# A minibinder against a Mesorhizobium nuclear transport factor 2 family protein

The target is a nuclear transport factor 2 family protein from Mesorhizobium. Its binding site combines the N-terminal helix with a stretch of strands and adjoining loops.

Target sequence: MTKISKNYSDVAEMLGQYFDGLYNCDAPLLGHVFHPKAQLATVSEGNLATVDIPGWLEVVAKRESPASRKEARVDRILSIEFGSQNTASARVQCAIGPKLFTDFLSLVLLADGWKIMAKVYQFEPLD

Starting minibinder, 72 residues: QHHFTPENEEEAYRLMQKYFREFQERLYKRRLKAREKGMSPKETRRQIEKEKKEFKEFLKEFDKALEERGLV

The two are predicted to dock like this:
């Protein structure tokens, strides 16, 4: 497997775990794919909203999951771009309930795999 | 069968980006259609596995082309 094929395969595998974590509200799995120092950010009604990983995982652990609601899986990876052997970005989408989320993810490669370091996101109605 | 002739690493990345995106779009369309039409989980899994198999074959052809060009 070439370096390019391995890089795409490794990041795609981690993003699959990310989608699985969201679909199942699997806080341990999401805690594995996100670095503990990562940040989530969006703009809500013109205001910056941020949350750190420990705070976000507590919310996820209490949430009713798309899986428990029997929602069909709807997700995709729009792009993966590599800045180096240990830095990348990805743009992904997934549906949760009536919302289609688009995430801009900043990624780092550490000893135990690719980790999400930042998630800047927004949503629109799922058509 | 794909016939890839990348001349350098940048072109190889562009080819991978193109085919990876097309693969993801096919998965997305199948999942979205399954959601809209209430397709059985078994049929949805079969279609997804078919797409994954086709992408694995692309990866083999992509890797072979890069090796032939000394781009690995």
């Amino acid at each position: 497997m070439t370096k390019i094929s391995k890089n795409y395969s490794d990041v795609a595998e981690m993003l699959g775990q990310y989608f699985d974590g969201l679909y199942n509200c699997d806080a341990p799995l999401l805690g594995h794919v996100f670095h503990p120092k990562a940040q989530l950010a969006t703009v809500s009604e013109g205001n910056l909203a941020t949350v750190d990983i420990p705070g976000w995982l507590e919310v996820v652990a209490k949430r009713e999951s798309p899986a428990s609601r029997k929602e069909a899986r709807v997700d995709r990876i729009l792009s993966i771009e590599f800045g180096s052997q240990n830095t990348a970005s990805a743009r992904v989408q997934c549906a949760i309930g009536p919302k289609l989320f688009t995430d801009f993810l900043s990624l780092v490669l550490l000893a135990d795999g690719w980790k999400i370091m930042a998630k800047v996101y927004q949503f629109e109605p799922l058509d | 069968q794909h016939h890839f002739t990348p001349e350098n690493e940048e072109e190889a990345y562009r080819l991978m980006q193109k085919y990876f995106r097309e693969f993801q779009e096919r998965l997305y369309k199948r999942r979205l259609k399954a959601r809209e039409k209430g397709m059985s989980p078994k049929e949805t899994r079969r279609q997804i596995e078919k797409e994954k198999k086709e992408f694995k074959e692309f990866l083999k052809e992509f890797d072979k082309a890069l090796e032939e060009r000394g781009l690995v």

Helix 1 of the starting binder runs from the target's helical Ile4 and Tyr8 across the strand residues between Val74 and Ile80. Helix 2 meets the target's N-terminus at Met1, Thr2 and Ser5.

The structures and binding effects described here, however plausible, are computed and not measured. Each candidate makes one replacement in the parent, meaning the best design so far.

## Phenylalanine 20 to methionine

Consider phenylalanine 20 to methionine: relative to the parent, predicted affinity is greatly lowered. On binder helix 1, Phe20 rests against the target's Tyr8, Ala12, Ile77 and Ile80, spanning helix and strand. With methionine, no reliable bound arrangement emerges. A thin, flexible chain probably cannot fill this hydrophobic patch as a rigid ring does.

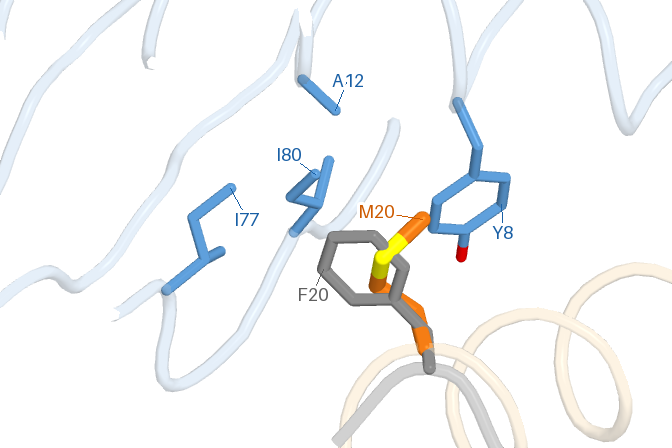
Phenylalanine 20 (gray) to methionine (orange), with target Tyr8, Ala12, Ile77 and Ile80 in blue. These views use one predicted model apiece and draw its polar contacts as dashes; the text follows the consensus of the predictions, so the two can differ.

## Leucine 66 to histidine

For the leucine 66 to histidine candidate, modelled binding strength shrinks sharply. Leu66, on binder helix 2, lies against target Thr2, which the more polar histidine only grazes. Binder Arg21 also loses its hydrogen bond to the backbone of target Leu78, suggesting that the disturbance spreads to helix 1.

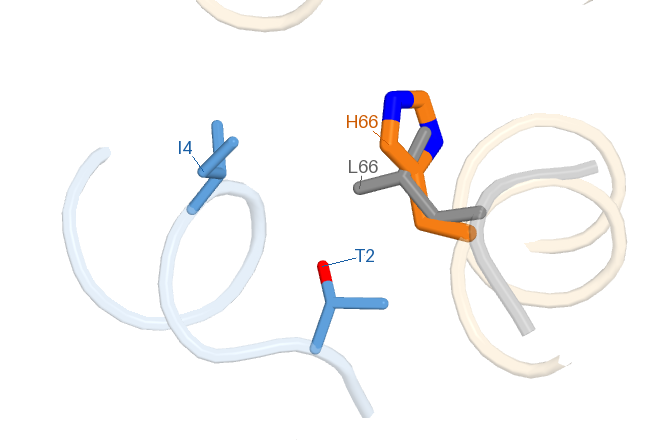
Leucine 66 to histidine, beside target Thr2 and Ile4.

## Arginine 21 to tyrosine

Introduced into the binder, arginine 21 to tyrosine leaves predicted affinity roughly conserved. Arg21, on helix 1, touches target Leu78 and hydrogen-bonds to its backbone, but sits near the like charges of target Arg76 and Arg91. Tyrosine instead meets target Ser79 and bonds to the Ile80 backbone, while binder Gln17 gains a hydrogen bond to target Tyr8. The exchange appears even, and the parent keeps arginine.

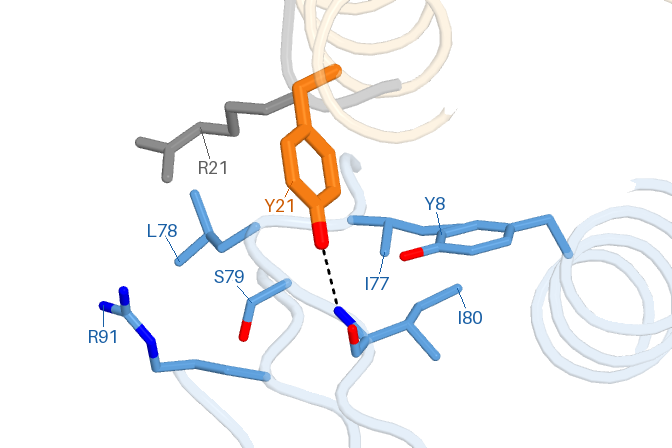
Arginine 21 to tyrosine, with target Leu78, Ser79, Ile80 and Arg91.

## Phenylalanine 20 to leucine

Once phenylalanine 20 is changed to leucine, the binder is expected to grip the target more loosely than the parent does. Leucine touches target Ser79 and Ile80 but gives up Tyr8, Ala12 and Ile77. Nearby contacts shift too: binder Met16 leaves target Ile4, while binder Gln17 gains hydrogen bonds to target Tyr8 and the Ile80 backbone. These gains apparently cannot make up for the ring's reach across the patch.

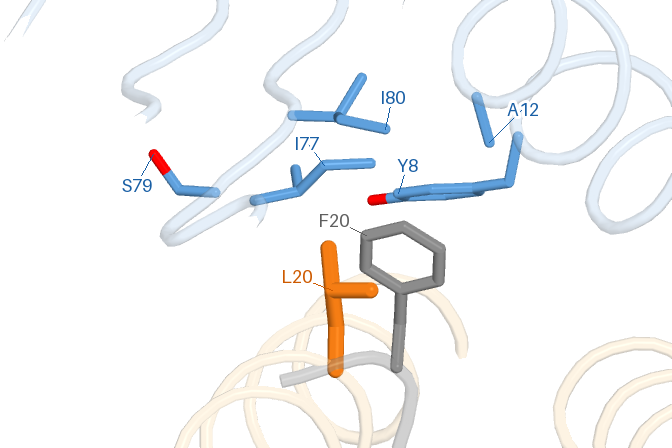
Phenylalanine 20 to leucine, with target Tyr8, Ala12, Ile77, Ser79 and Ile80.

## Tyrosine 28 to lysine

In the model, tyrosine 28 to lysine renders the binder far less sticky toward the target. The ring of Tyr28, on helix 1, lies against target Val74 and Arg76, whereas the lysine candidate cannot be placed with confidence. Lysine removes the flat surface and would bring a positive charge near Arg76, and either could contribute.

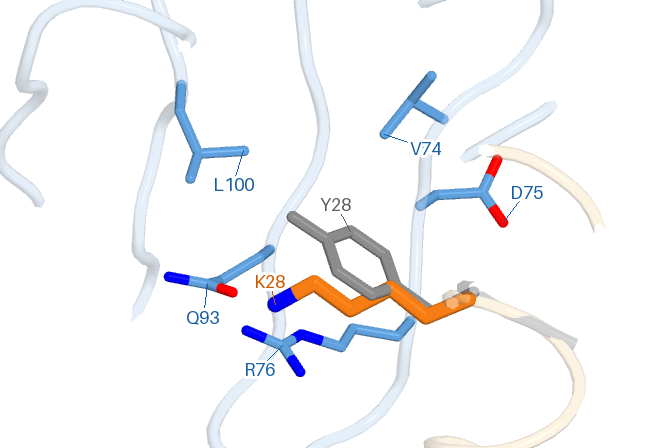
Tyrosine 28 to lysine, laid onto the parent's pose, with target Val74, Asp75 and Arg76.

## Leucine 66 to serine

With leucine 66 to serine, predicted binding heads steeply downward. Serine keeps no lasting contact with target Thr2 or its neighbours. Binder Glu67 gains a salt bridge to target Lys3, but binder Arg21 again loses its backbone hydrogen bond, and binder Arg35 leaves target Leu126. Both polar replacements at position 66 fare badly, so leucine may help seat helix 2.

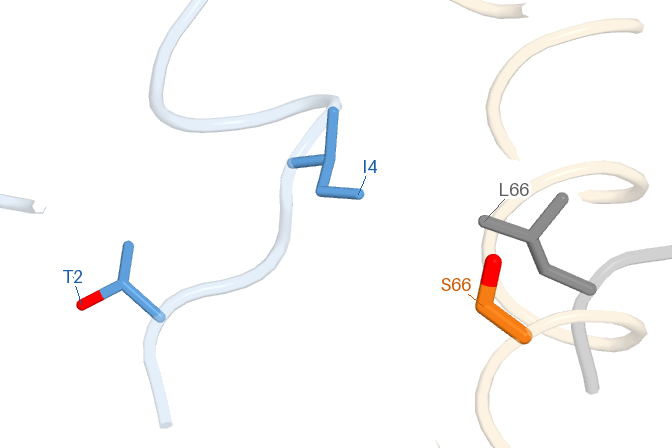
Leucine 66 to serine, near target Thr2 and Ile4.

## Glutamine 24 to lysine

Consider glutamine 24 to lysine, which lowers computed affinity far below the parent's. Gln24, on binder helix 1, nestles against target Ile77 and hydrogen-bonds to its backbone. The lysine candidate has no dependable bound structure. A neutral amide, able to donate and accept hydrogen bonds, plausibly suits this strand better than a positive charge near target Arg76.

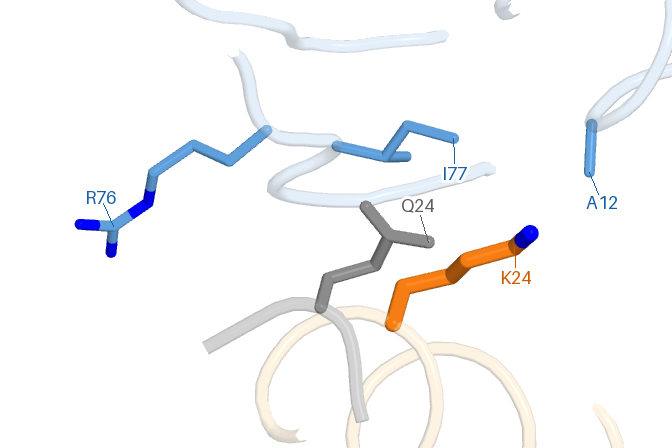
Glutamine 24 to lysine, with target Ala12, Arg76 and Ile77.

## Arginine 35 to glutamine

For the arginine 35 to glutamine candidate, predicted binding strength persists at about the parent's level. Arg35, on binder helix 1, contacts target Ala72, Val74 and Leu126. The shorter glutamine keeps Ala72 and hydrogen-bonds to the backbone of target Arg73, although binder Gln24 loses its bond to the target's Ile77 backbone. A positive charge seems dispensable here, but the starting design remains the parent.

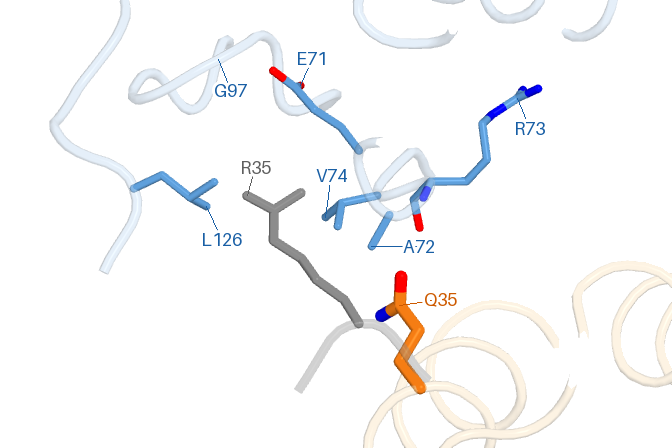
Arginine 35 to glutamine, with target Ala72, Arg73, Val74 and Leu126.

## Glutamine 17 to lysine

Introduced into helix 1, glutamine 17 to lysine gives an improved predicted affinity. Gln17 only brushes target Tyr8, Ile80 and Glu81, whereas lysine forms a salt bridge with Glu81. Pairing with this acidic strand residue probably explains the gain, even though binder Arg35 loses touch with target Val74. Lys17 is carried forward in the new parent.

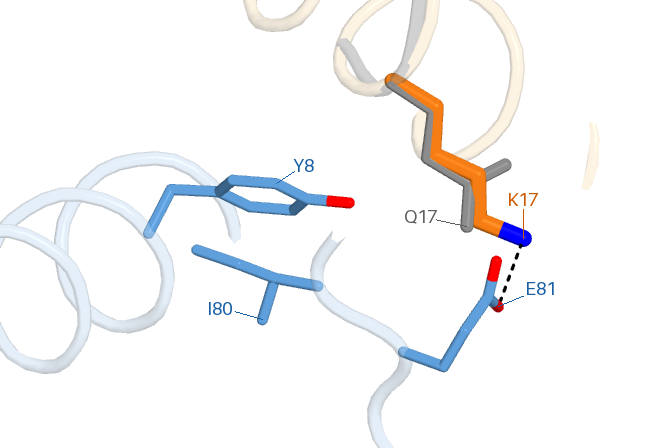
Glutamine 17 to lysine, with target Tyr8, Ile80 and Glu81.

## Aspartate 63 to glutamate

Once aspartate 63 becomes glutamate, the binder is predicted to hold the target much more loosely than the parent does. Asp63, on helix 2, sits against target Met1 and Thr2, hydrogen-bonding to the Thr2 backbone and the side chains of Thr2 and Ser5. Glutamate yields no trustworthy complex despite keeping the charge. Its extra methylene likely pushes the carboxylate out of register with the start of the target's helix.

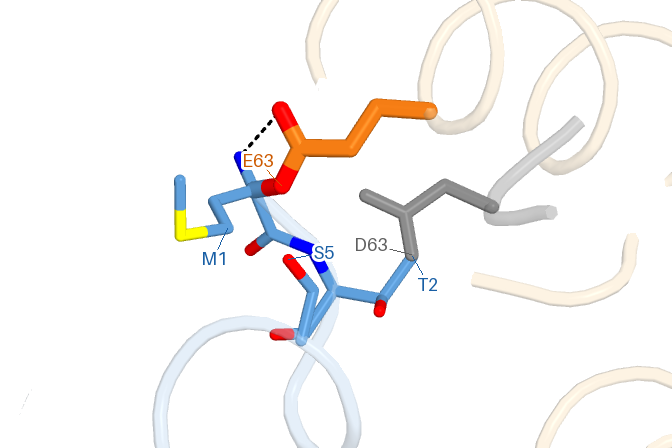
Aspartate 63 to glutamate, with target Met1, Thr2 and Ser5.

## Tyrosine 28 to histidine

As modelled, tyrosine 28 to histidine leaves the binder about as sticky as the parent. The smaller ring gives up target Val74 but stays against Arg76 and adds a hydrogen bond to it. Binder Arg21 meanwhile loses both its hold on target Leu78 and its closeness to the like-charged Arg76. Gains and losses seem to cancel, and histidine is not adopted.

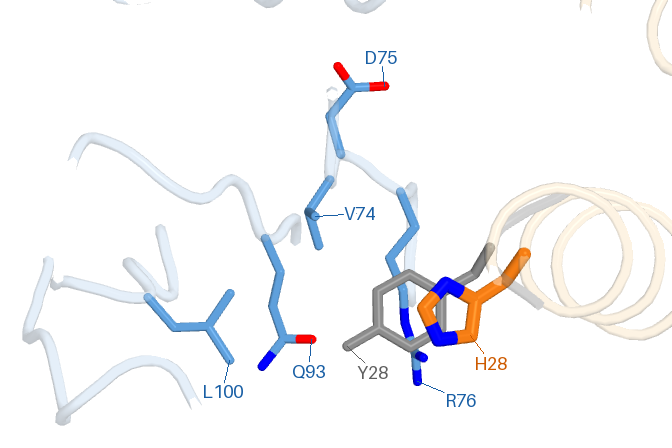
Tyrosine 28 to histidine, near target Val74, Asp75 and Arg76.

## Tyrosine 28 to phenylalanine

With tyrosine 28 to phenylalanine, predicted binding shows no clear move in either direction. Phenylalanine covers target Val74 and Arg76 as tyrosine does, while binder Arg31 and Arg35 take over from Leu32 in touching Val74. This suggests that the ring matters more than its hydroxyl. The parent is unchanged.

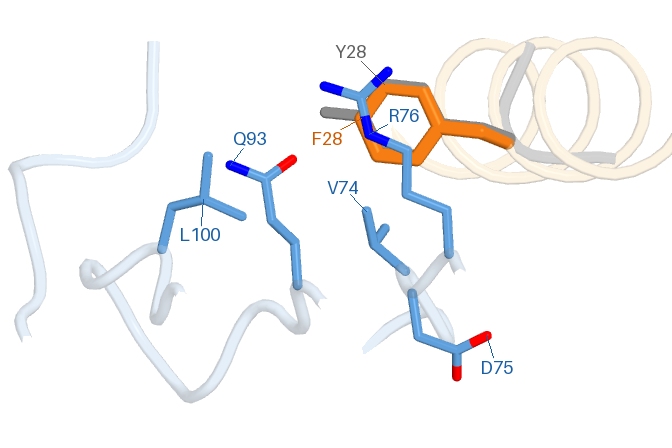
Tyrosine 28 to phenylalanine, beside target Val74, Asp75 and Arg76.

## Aspartate 63 to threonine

Consider aspartate 63 to threonine: expected affinity drops far below the parent's. No convincing placement on the target is found. Threonine can form hydrogen bonds, but its short, neutral side chain presumably cannot reproduce those that the carboxylate makes with target Thr2 and Ser5.

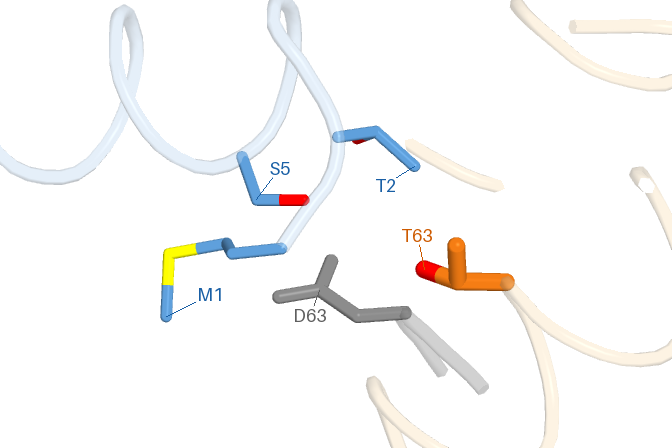
Aspartate 63 to threonine, with target Met1, Thr2 and Ser5.

## Aspartate 63 to valine

For the aspartate 63 to valine candidate, computed binding strength shrinks severely, and the binder's position is again uncertain. Valine's side chain cannot hydrogen-bond to target Thr2 or Ser5. Hydrophobic bulk appears to be no substitute for those bonds, even beside target Met1.

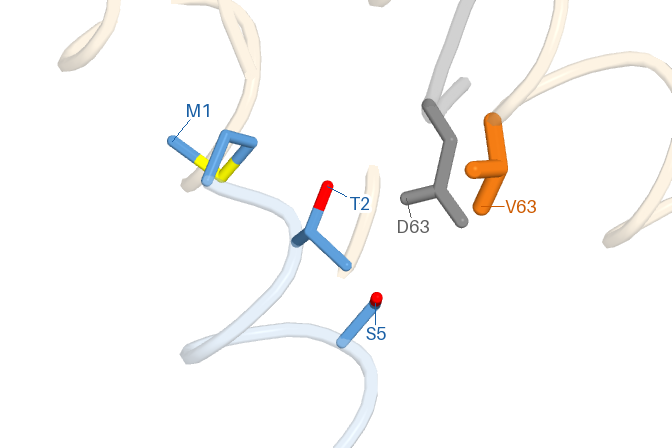
Aspartate 63 to valine, with target Met1, Thr2 and Ser5.

## Tyrosine 28 to tryptophan

Introduced into the binder, tyrosine 28 to tryptophan improves predicted affinity. The indole retains target Val74 and Arg76 and extends to Asp75 and Leu100, while binder Arg31 gains contact with Val74. Since the smaller rings are about equivalent and lysine is far poorer, this surface seems to want an aromatic face and to reward a broader one. Trp28 joins Lys17 in the parent.

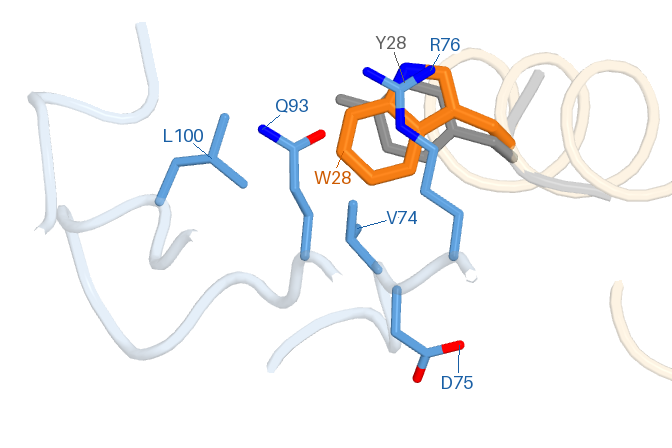
Tyrosine 28 to tryptophan, with target Val74, Asp75, Arg76, Gln93 and Leu100.

## Aspartate 63 to glutamate, alongside Trp28

Once aspartate 63 to glutamate is made in the new parent, the binder is expected to grip the target far more loosely. As before, aspartate's bonds to target Thr2 and Ser5 give way to a complex that cannot be modelled reliably. Better packing on helix 1 apparently does not relax the geometric demands on helix 2.

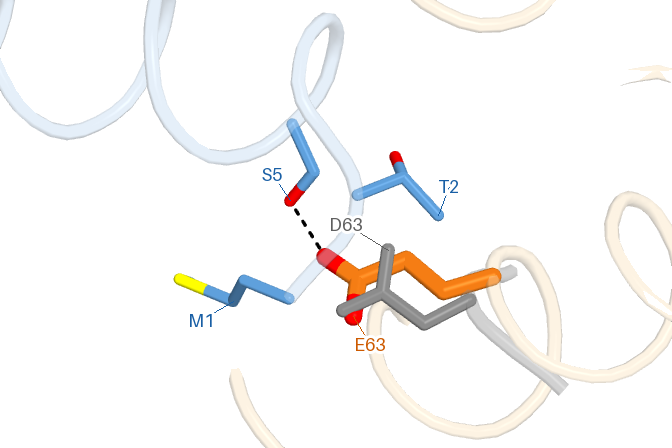
Aspartate 63 to glutamate, beside target Met1, Thr2 and Ser5.

## Arginine 31 to alanine

In the prediction, arginine 31 to alanine renders the binder stickier toward the target. Arg31, on helix 1, touches target Arg73 and Val74 and forms a salt bridge with Asp75, but its charge lies close to that of Arg73. Alanine keeps only the Val74 contact. Relief from repulsion or crowding may outweigh the lost salt bridge.

Distant contacts shift as well and could contribute. Binder His2 and Phe4 settle against target Thr2, with Phe4 also reaching Lys3, while binder Met16, Phe20 and Leu66 lose target Ser5, Ala12 and Thr2, respectively. Ala31 is carried forward.

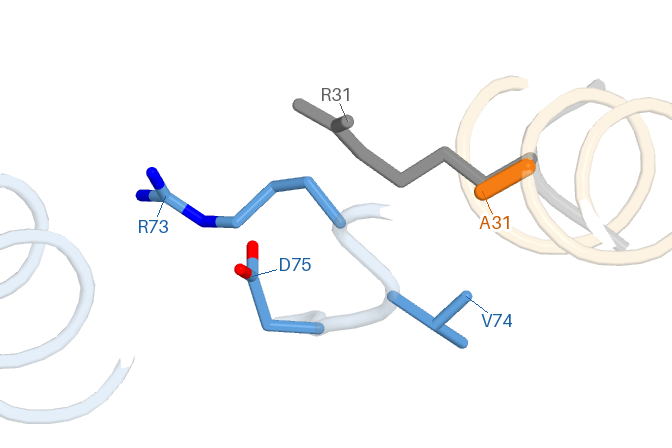
Arginine 31 to alanine, with target Arg73, Val74 and Asp75.

## The design with Lys17, Trp28 and Ala31

The best design combines glutamine 17 to lysine, tyrosine 28 to tryptophan and arginine 31 to alanine. It is predicted to bind far better than the starting design, and its interface is modelled with confidence.

Final sequence: QHHFTPENEEEAYRLMKKYFREFQERLWKRALKAREKGMSPKETRRQIEKEKKEFKEFLKEFDKALEERGLV

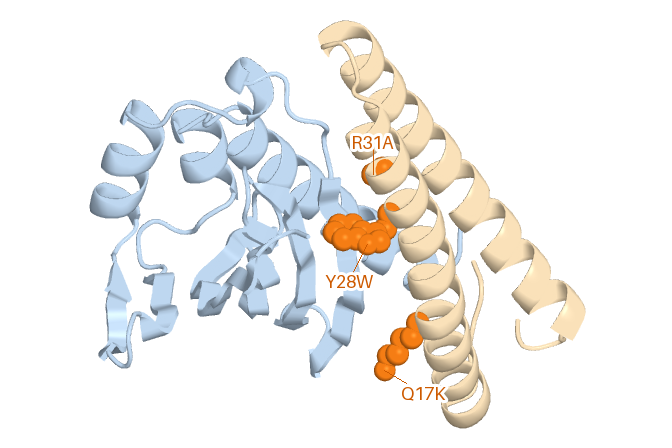
The final complex, with the target pale blue, the binder pale orange, and binder Lys17, Trp28 and Ala31 as orange spheres.

## What this target wants from a binder

The predictions favor an interface anchored at binder positions 20, 24, 28 and 63. Phe20 spans target Tyr8, Ile77 and Ile80, and neither aliphatic replacement matches it. Gln24 offers an amide to the target's Ile77 backbone. Position 28 calls for an aromatic ring over target Val74 and Arg76, preferably tryptophan. Position 63 appears to need both the length and the carboxylate of aspartate to engage target Thr2 and Ser5.

Around these anchors, the predictions favor lysine at 17, opposite target Glu81, and a small, neutral alanine at 31, near target Arg73. Leucine is preferred to histidine or serine at 66, though target contacts alone do not explain this, since Leu66 no longer rests on target Thr2 in the final design. Positions 21 and 35 tolerate the replacements tried.

The changes to avoid are removing the ring at 20, placing lysine at 24 or 28 near target Arg76, making position 66 polar, and replacing Asp63, even with glutamate.